Fitting a minibinder to a Streptomyces peptidoglycan binding-like domain

A tryptophan stands between two nearby prolines on the surface of the target, a peptidoglycan binding-like domain-containing protein from Streptomyces. Facing it is a 76-residue minibinder. All structures and substitution effects here are computed predictions, not measurements.

Target: MLTSRRARPLAALVLAASTLGTLLATAPQASASEYRSACFDSVGTRRSANGWLIPARNFQYGSTGVCVRELQSDVASIMGIDPADWPFVDGVFGTKTDDYIKEFQRQHHLIVDGVVGPNTWEALISRTTD

Starting binder: MSRTMRKFIRAVLDVYFELSDAAKARRAAGLPPDEALLEEKKRRVQQIADGVQGKDKAKAEKFIQLINRALEKANQ

Predicted complex (target, then binder):
Amino acid sequence: MLTSRRARPLAALVLAASTLGTLLATAPQASASEYRSACFDSVGTRRSANGWLIPARNFQYGSTGVCVRELQSDVASIMGIDPADWPFVDGVFGTKTDDYIKEFQRQHHLIVDGVVGPNTWEALISRTTD
Amino acid sequence: MSRTMRKFIRAVLDVYFELSDAAKARRAAGLPPDEALLEEKKRRVQQIADGVQGKDKAKAEKFIQLINRALEKANQ
């Protein structure tokens, strides 16, 4: 093949073509699953009582980070929270997040303590996994 | 709430975050709001809503006005 002598440039060009902007232009498909993956990478994973893969840490009032952003996104989608309140989805577990998590726990018959532990994580993740 | 609606809301939340994070960075830099970016994100929300099928289409369309207001506020 002509390109074997130039295969390195053509292979790079082919790789660039396969990664061309058409696929990279769909990068705005960053989904809630990307935050979940980042959370898993950040804190590690464990199994819930029913075998769901969940973050290895608990989160509560005062917690921050990508896992907090993930749980906020989960509860917002599950509960259909009004977009006017979406600023609470900010990676900071403050008063609004605490209130929404407690309401979620109540609705799902969990211990209403505002702590996102294994059972609350399972309830969030099982309802938001495809 | 249906799985279709949860997926719709999660996808639109991602669009909201893209705008909100960009707007925060611009404010921190002392730059004015990016109105072209706001309009781009509104178009993306409409595209996502147009992809919702079946019984949930009317619900997604109902959410668009609320979502657009949230985007506008995030961009201020």

That tryptophan is target Trp86, and binder helices 1 and 3 both touch it. Substitutions are always in the binder. Each variant is made from, and compared with, the running best, initially the starting binder.

Problem: True or false: Arg6Tyr + Leu13Val + Ile67Trp would boost predicted affinity.

Solution: False; predicted affinity falls sharply. In helix 1, Tyr6 loses a hydrogen bond to the backbone of target Arg127, and Val13 no longer reaches target Ser73. In helix 3, Trp67 only grazes target Pro83 and Trp86, where isoleucine packs. The pose shifts, and no single substitution can be blamed.

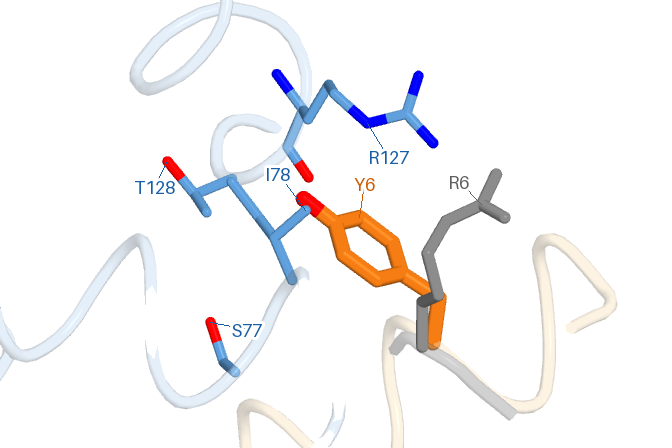
Arg6Tyr near target Ile78 and Arg127, with the old binder overlaid on the new pose (old side chain gray, new orange, target blue). Each close-up shows one of several predicted models, with close polar atoms joined by dashes; the text follows the consensus of the predictions, so the two can differ.

Problem: Does Val12Ile improve or worsen predicted binding?

Solution: Neither; it looks neutral. The extra carbon turns a glancing touch on target Trp86 into packing, without evident benefit.

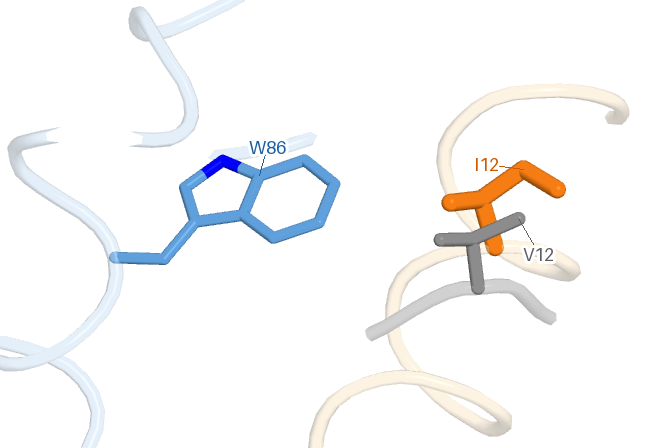
Val12Ile beside target Trp86.

Problem: Is Arg6Phe likely to harm modelled binding?

Solution: No, it is likely neutral. The ring keeps contact with target Ile78 and adds Ser77 and Thr128, perhaps offsetting the lost hydrogen bond to Arg127.

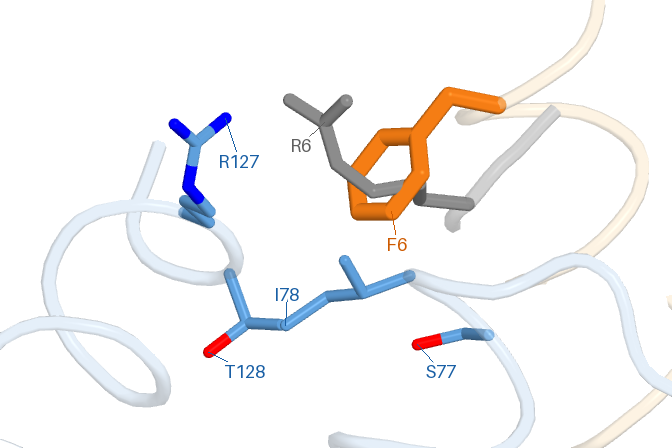
Arg6Phe near target Ser77, Ile78, Arg127 and Thr128.

Problem: Might the Leu13Tyr variant be expected to bind more poorly?

Solution: Yes, much poorer binding is expected. Tyrosine retains leucine's contacts with target Ser73 and Trp86, hydrogen bonds to Ser73 and reaches Val89, while binder Lys7 stops packing against target Asp130. These contacts hardly explain the drop; a large polar ring may fit badly here.

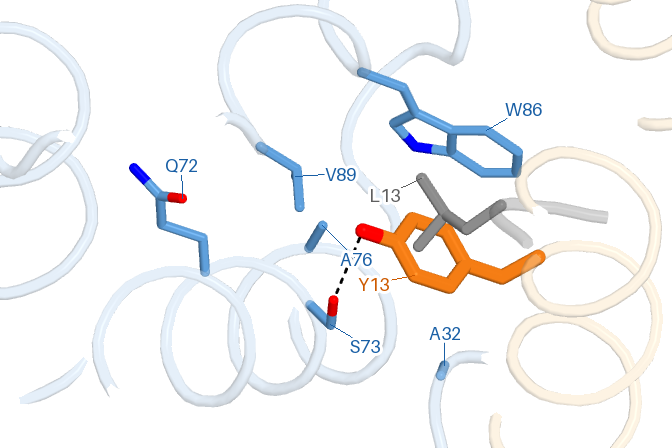
Leu13Tyr among target Ser73, Trp86 and Val89.

Problem: Would Met1Tyr + Val12Leu + Leu13Tyr likely compromise the binder's predicted hold?

Solution: Yes, severely. Tyr1, in a loop, rests on target Gly80 as methionine does, and Leu12 still only brushes target Trp86. Tyr13, now also touching target Ala76, is the likeliest cause, since it is costly alone.

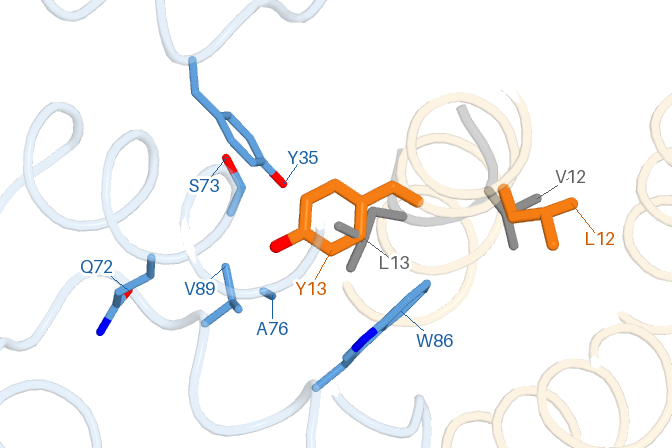
Leu13Tyr and Val12Leu near target Ser73, Ala76 and Trp86.

Problem: True or false: Ala70Leu would raise computed affinity.

Solution: False; computed affinity goes down. This helix 3 position trades target Pro83 for Trp86 and Pro87. A small side chain may let the helix sit more snugly against Pro83.

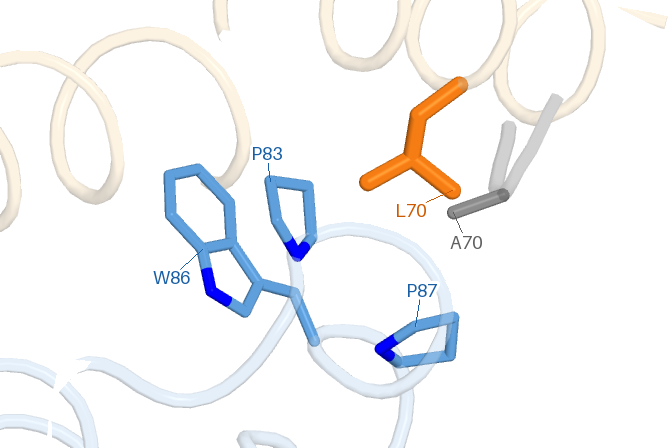
Ala70Leu beside target Pro83, Trp86 and Pro87.

Problem: Can you tell whether Ile9Ser improves or worsens predicted binding?

Solution: It worsens it greatly. Ile9 in helix 1 lies against target Ser77, and small, polar serine probably cannot replace that packing. The variant cannot be placed reliably, so its contacts are unknown.

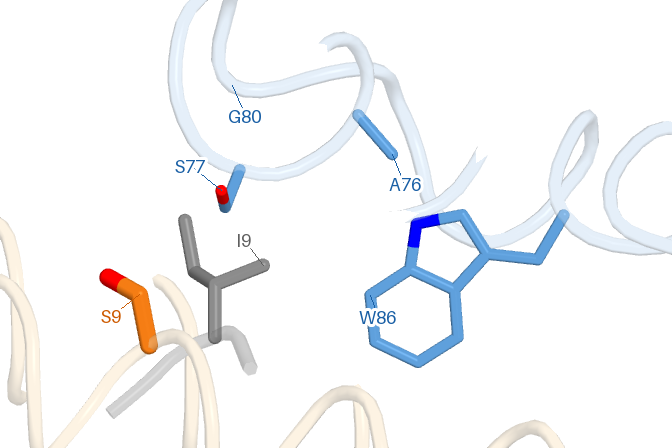
Ile9Ser, overlaid on the earlier pose, near target Ala76, Ser77, Gly80 and Trp86.

Problem: Is Ile67Val likely to be harmful to binding?

Solution: No, it is predicted to be beneficial, and this variant becomes the running best. Valine meets target Pro83 and Trp86 just as isoleucine does, with one carbon fewer. The contacts leave the gain unexplained.

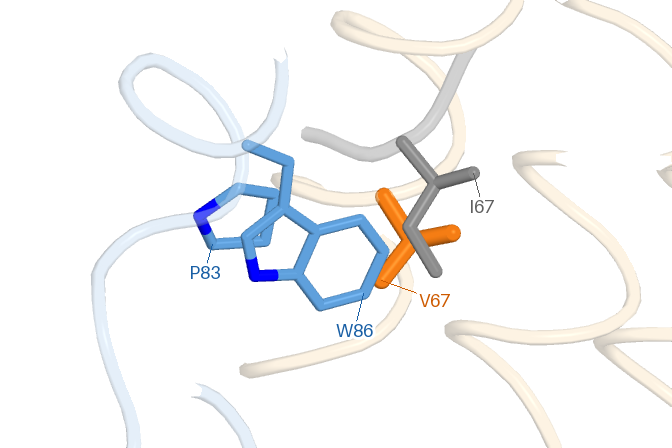
Ile67Val beside target Pro83 and Trp86.

Problem: Might Ile64Val be expected to weaken binding?

Solution: No; predicted binding is similar. Neither side chain at this helix 3 position makes lasting contact with the target.

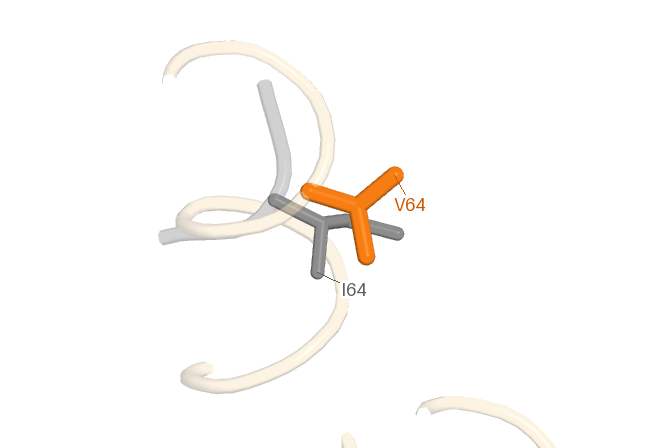
Ile64Val, with no target residue close enough to draw.

Problem: Would Arg10Ser + Phe17Tyr + Val67Tyr likely loosen the modelled hold?

Solution: Yes, greatly. In helix 1, Ser10 gives up arginine's salt bridges to target Glu70 and Asp74. Tyr17 adds a hydrogen bond to the backbone of target Trp86, Tyr67 keeps valine's partners, and the pose shifts. Lost charge pairing is a plausible cause, though it is not isolated.

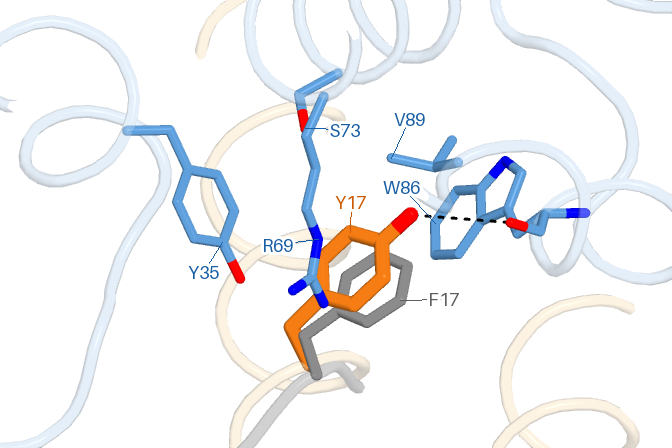
Phe17Tyr near target Trp86 and Val89.

Problem: True or false: Ile9Tyr + Arg10His + Val67Tyr would boost predicted affinity.

Solution: False; predicted affinity drops steeply. Tyr9 gains hydrogen bonds to target Trp86 and the backbones of Ala76 and Ile81, and Tyr67 stays on target Pro83 and Trp86. His10, however, loses the salt bridges. New contacts apparently cannot make up for these, although either tyrosine may also be too bulky.

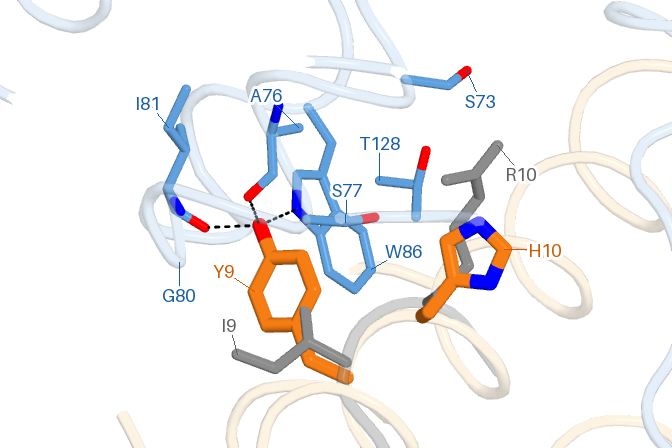
Ile9Tyr and Arg10His near target Ala76, Ser77, Ile81 and Trp86.

Problem: Does Lys7Arg improve or worsen computed binding?

Solution: Neither; it looks neutral. Arginine settles against target Asp130, which lysine only skims, but offers the same positive charge.

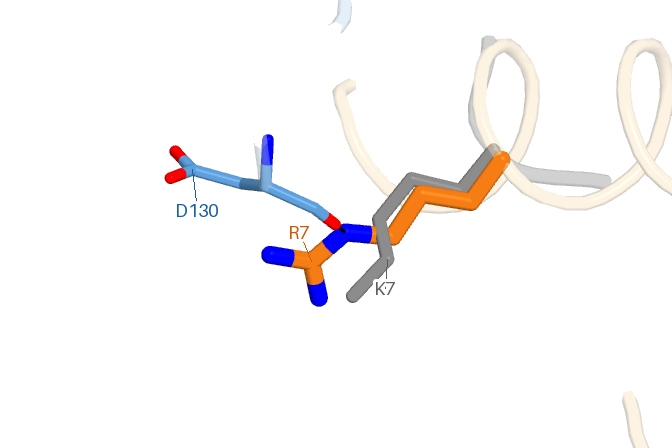
Lys7Arg beside target Asp130.

Problem: Is Asp14Met + Phe17Tyr + Leu66Lys likely to harm predicted binding?

Solution: No, it is likely neutral. Met14 extends from target Ala32 to Ser31 and Tyr35, Tyr17 stays on target Val89, and Lys66 adds a salt bridge to target Asp82. The effects may be small or may cancel.

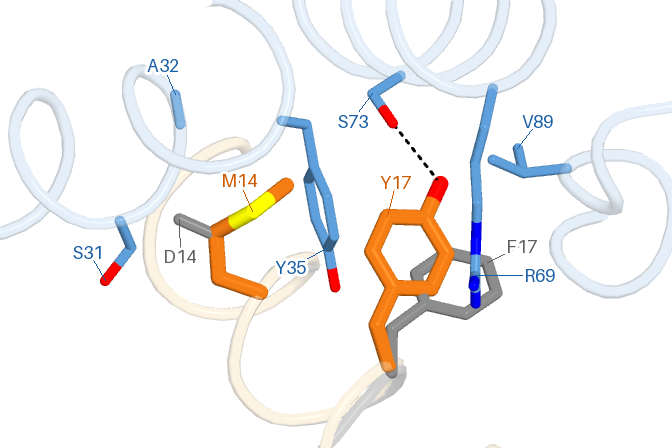
Phe17Tyr and Asp14Met near target Ala32, Tyr35 and Val89, with the old binder overlaid on the new pose.

Problem: Might the Phe17Ile + Phe63Val + Val67His variant be expected to bind more poorly?

Solution: No; it is predicted to bind better and becomes the running best. Ile17 keeps target Val89 and adds Tyr35 and Arg69, suggesting that a branched aliphatic chain suits this patch. Val63 gives up phenylalanine's packing against target Pro83 and Trp86, while His67 still touches both. Binder Val12 now also packs against Trp86. The credit belongs to the combination.

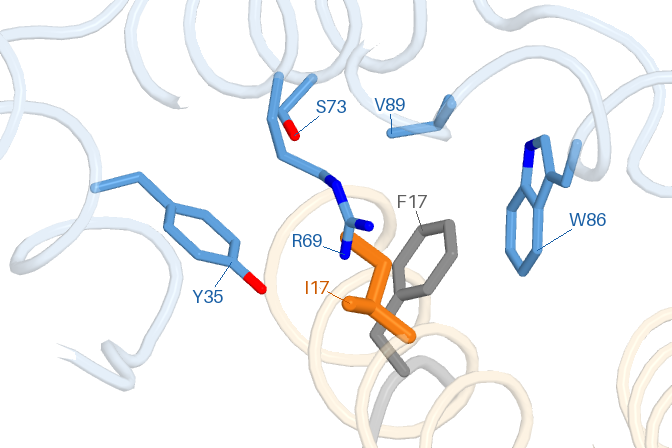
Phe17Ile among target Tyr35, Arg69 and Val89.

Problem: Would Lys7Val + Arg10Lys + Leu13Phe likely compromise the predicted hold?

Solution: Yes, badly. Val7 adds target Thr128 and Thr129, and Lys10 keeps the salt bridges but loses arginine's hydrogen bond to the backbone of target Ala32. Phe13 spreads onto target Ala76 and Val89, the pose shifts, and binder Arg3 loses its salt bridge to target Asp130. A ring at position 13 is again suspect, though not tested alone here.

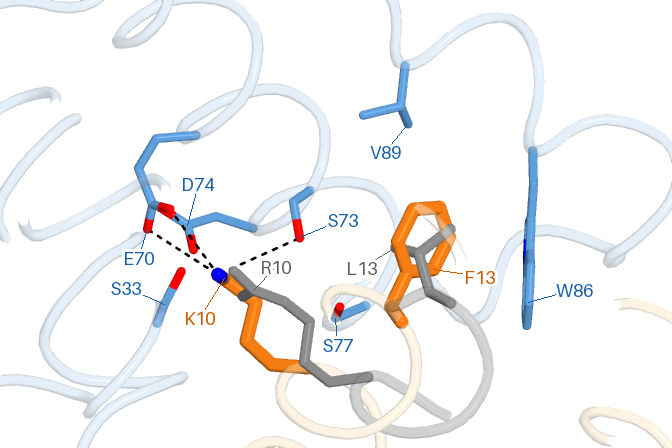
Arg10Lys and Leu13Phe near target Glu70, Ser73, Asp74 and Trp86.

Problem: True or false: Arg10Lys + Tyr16Asn + Asp21Asn would increase modelled affinity.

Solution: False; modelled affinity falls a long way. The variant removes the Tyr16 ring from target Trp86 and Pro87, neutralizes the charge that pairs with target Arg69, and replaces Arg10. No dependable pose emerges, and the effects cannot be separated.

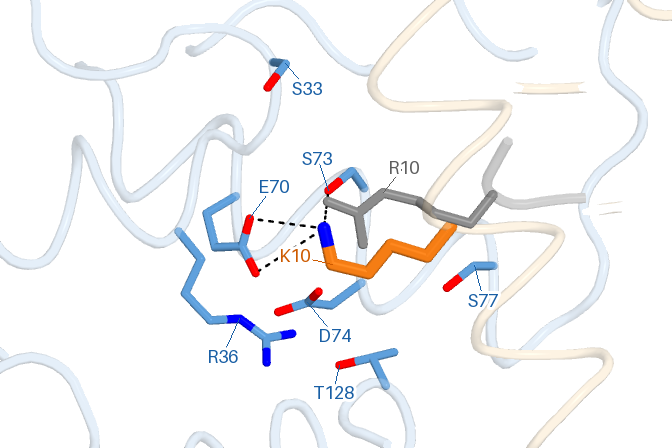
Arg10Lys near target Arg36, Glu70 and Asp74.

Problem: Can you tell whether Val12Met improves or worsens predicted binding?

Solution: It worsens it greatly. Methionine touches target Trp86 as valine does, while binder Ile17 loses target Arg69. That says little about so large a drop. Since isoleucine is neutral in the starting binder, this position may prefer a compact, branched chain to a long, flexible one.

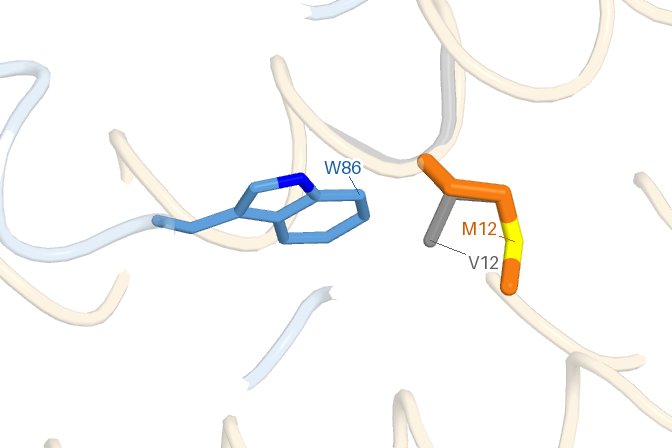
Val12Met beside target Trp86.

The best design overall carries Phe17Ile + Phe63Val + Ile67His relative to the start, with position 67 passing through valine. It is predicted to bind far better than the starting binder, and its interface is modelled with confidence.

Final binder: MSRTMRKFIRAVLDVYIELSDAAKARRAAGLPPDEALLEEKKRRVQQIADGVQGKDKAKAEKVIQLHNRALEKANQ

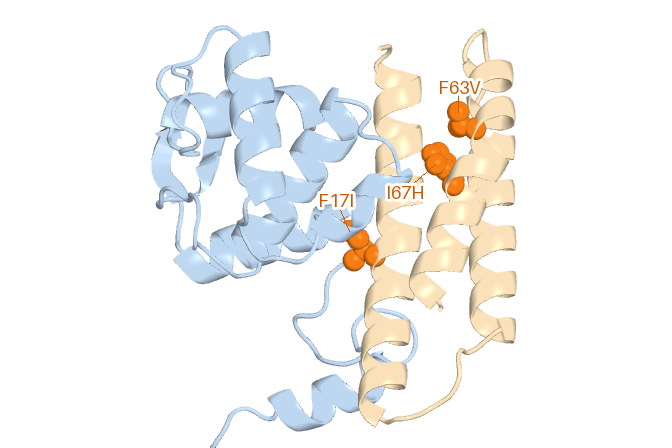
The final complex, with the target pale blue, the binder pale orange and side chains that differ from the start as orange spheres.

The predictions favor an aliphatic face on binder helix 1: Ile9 against target Ser77, Val12 and Leu13 against target Trp86, and Ile17 against target Tyr35, Arg69 and Val89. They also favor keeping binder Arg10 paired with target Glu70 and Asp74, binder Tyr16 on target Trp86 and Pro87, and binder Asp21 paired with target Arg69. The evidence for positions 10, 16, 17 and 21 comes only from combined substitutions. On helix 3, they favor modest side chains facing target Pro83, with alanine at 70 and valine or, in the final combination, histidine at 67.

They disfavor serine at binder position 9, methionine at 12, aromatic rings at 13 and leucine at 70. Extra contacts alone do not bring better predicted binding, and side chain size and shape appear to matter more.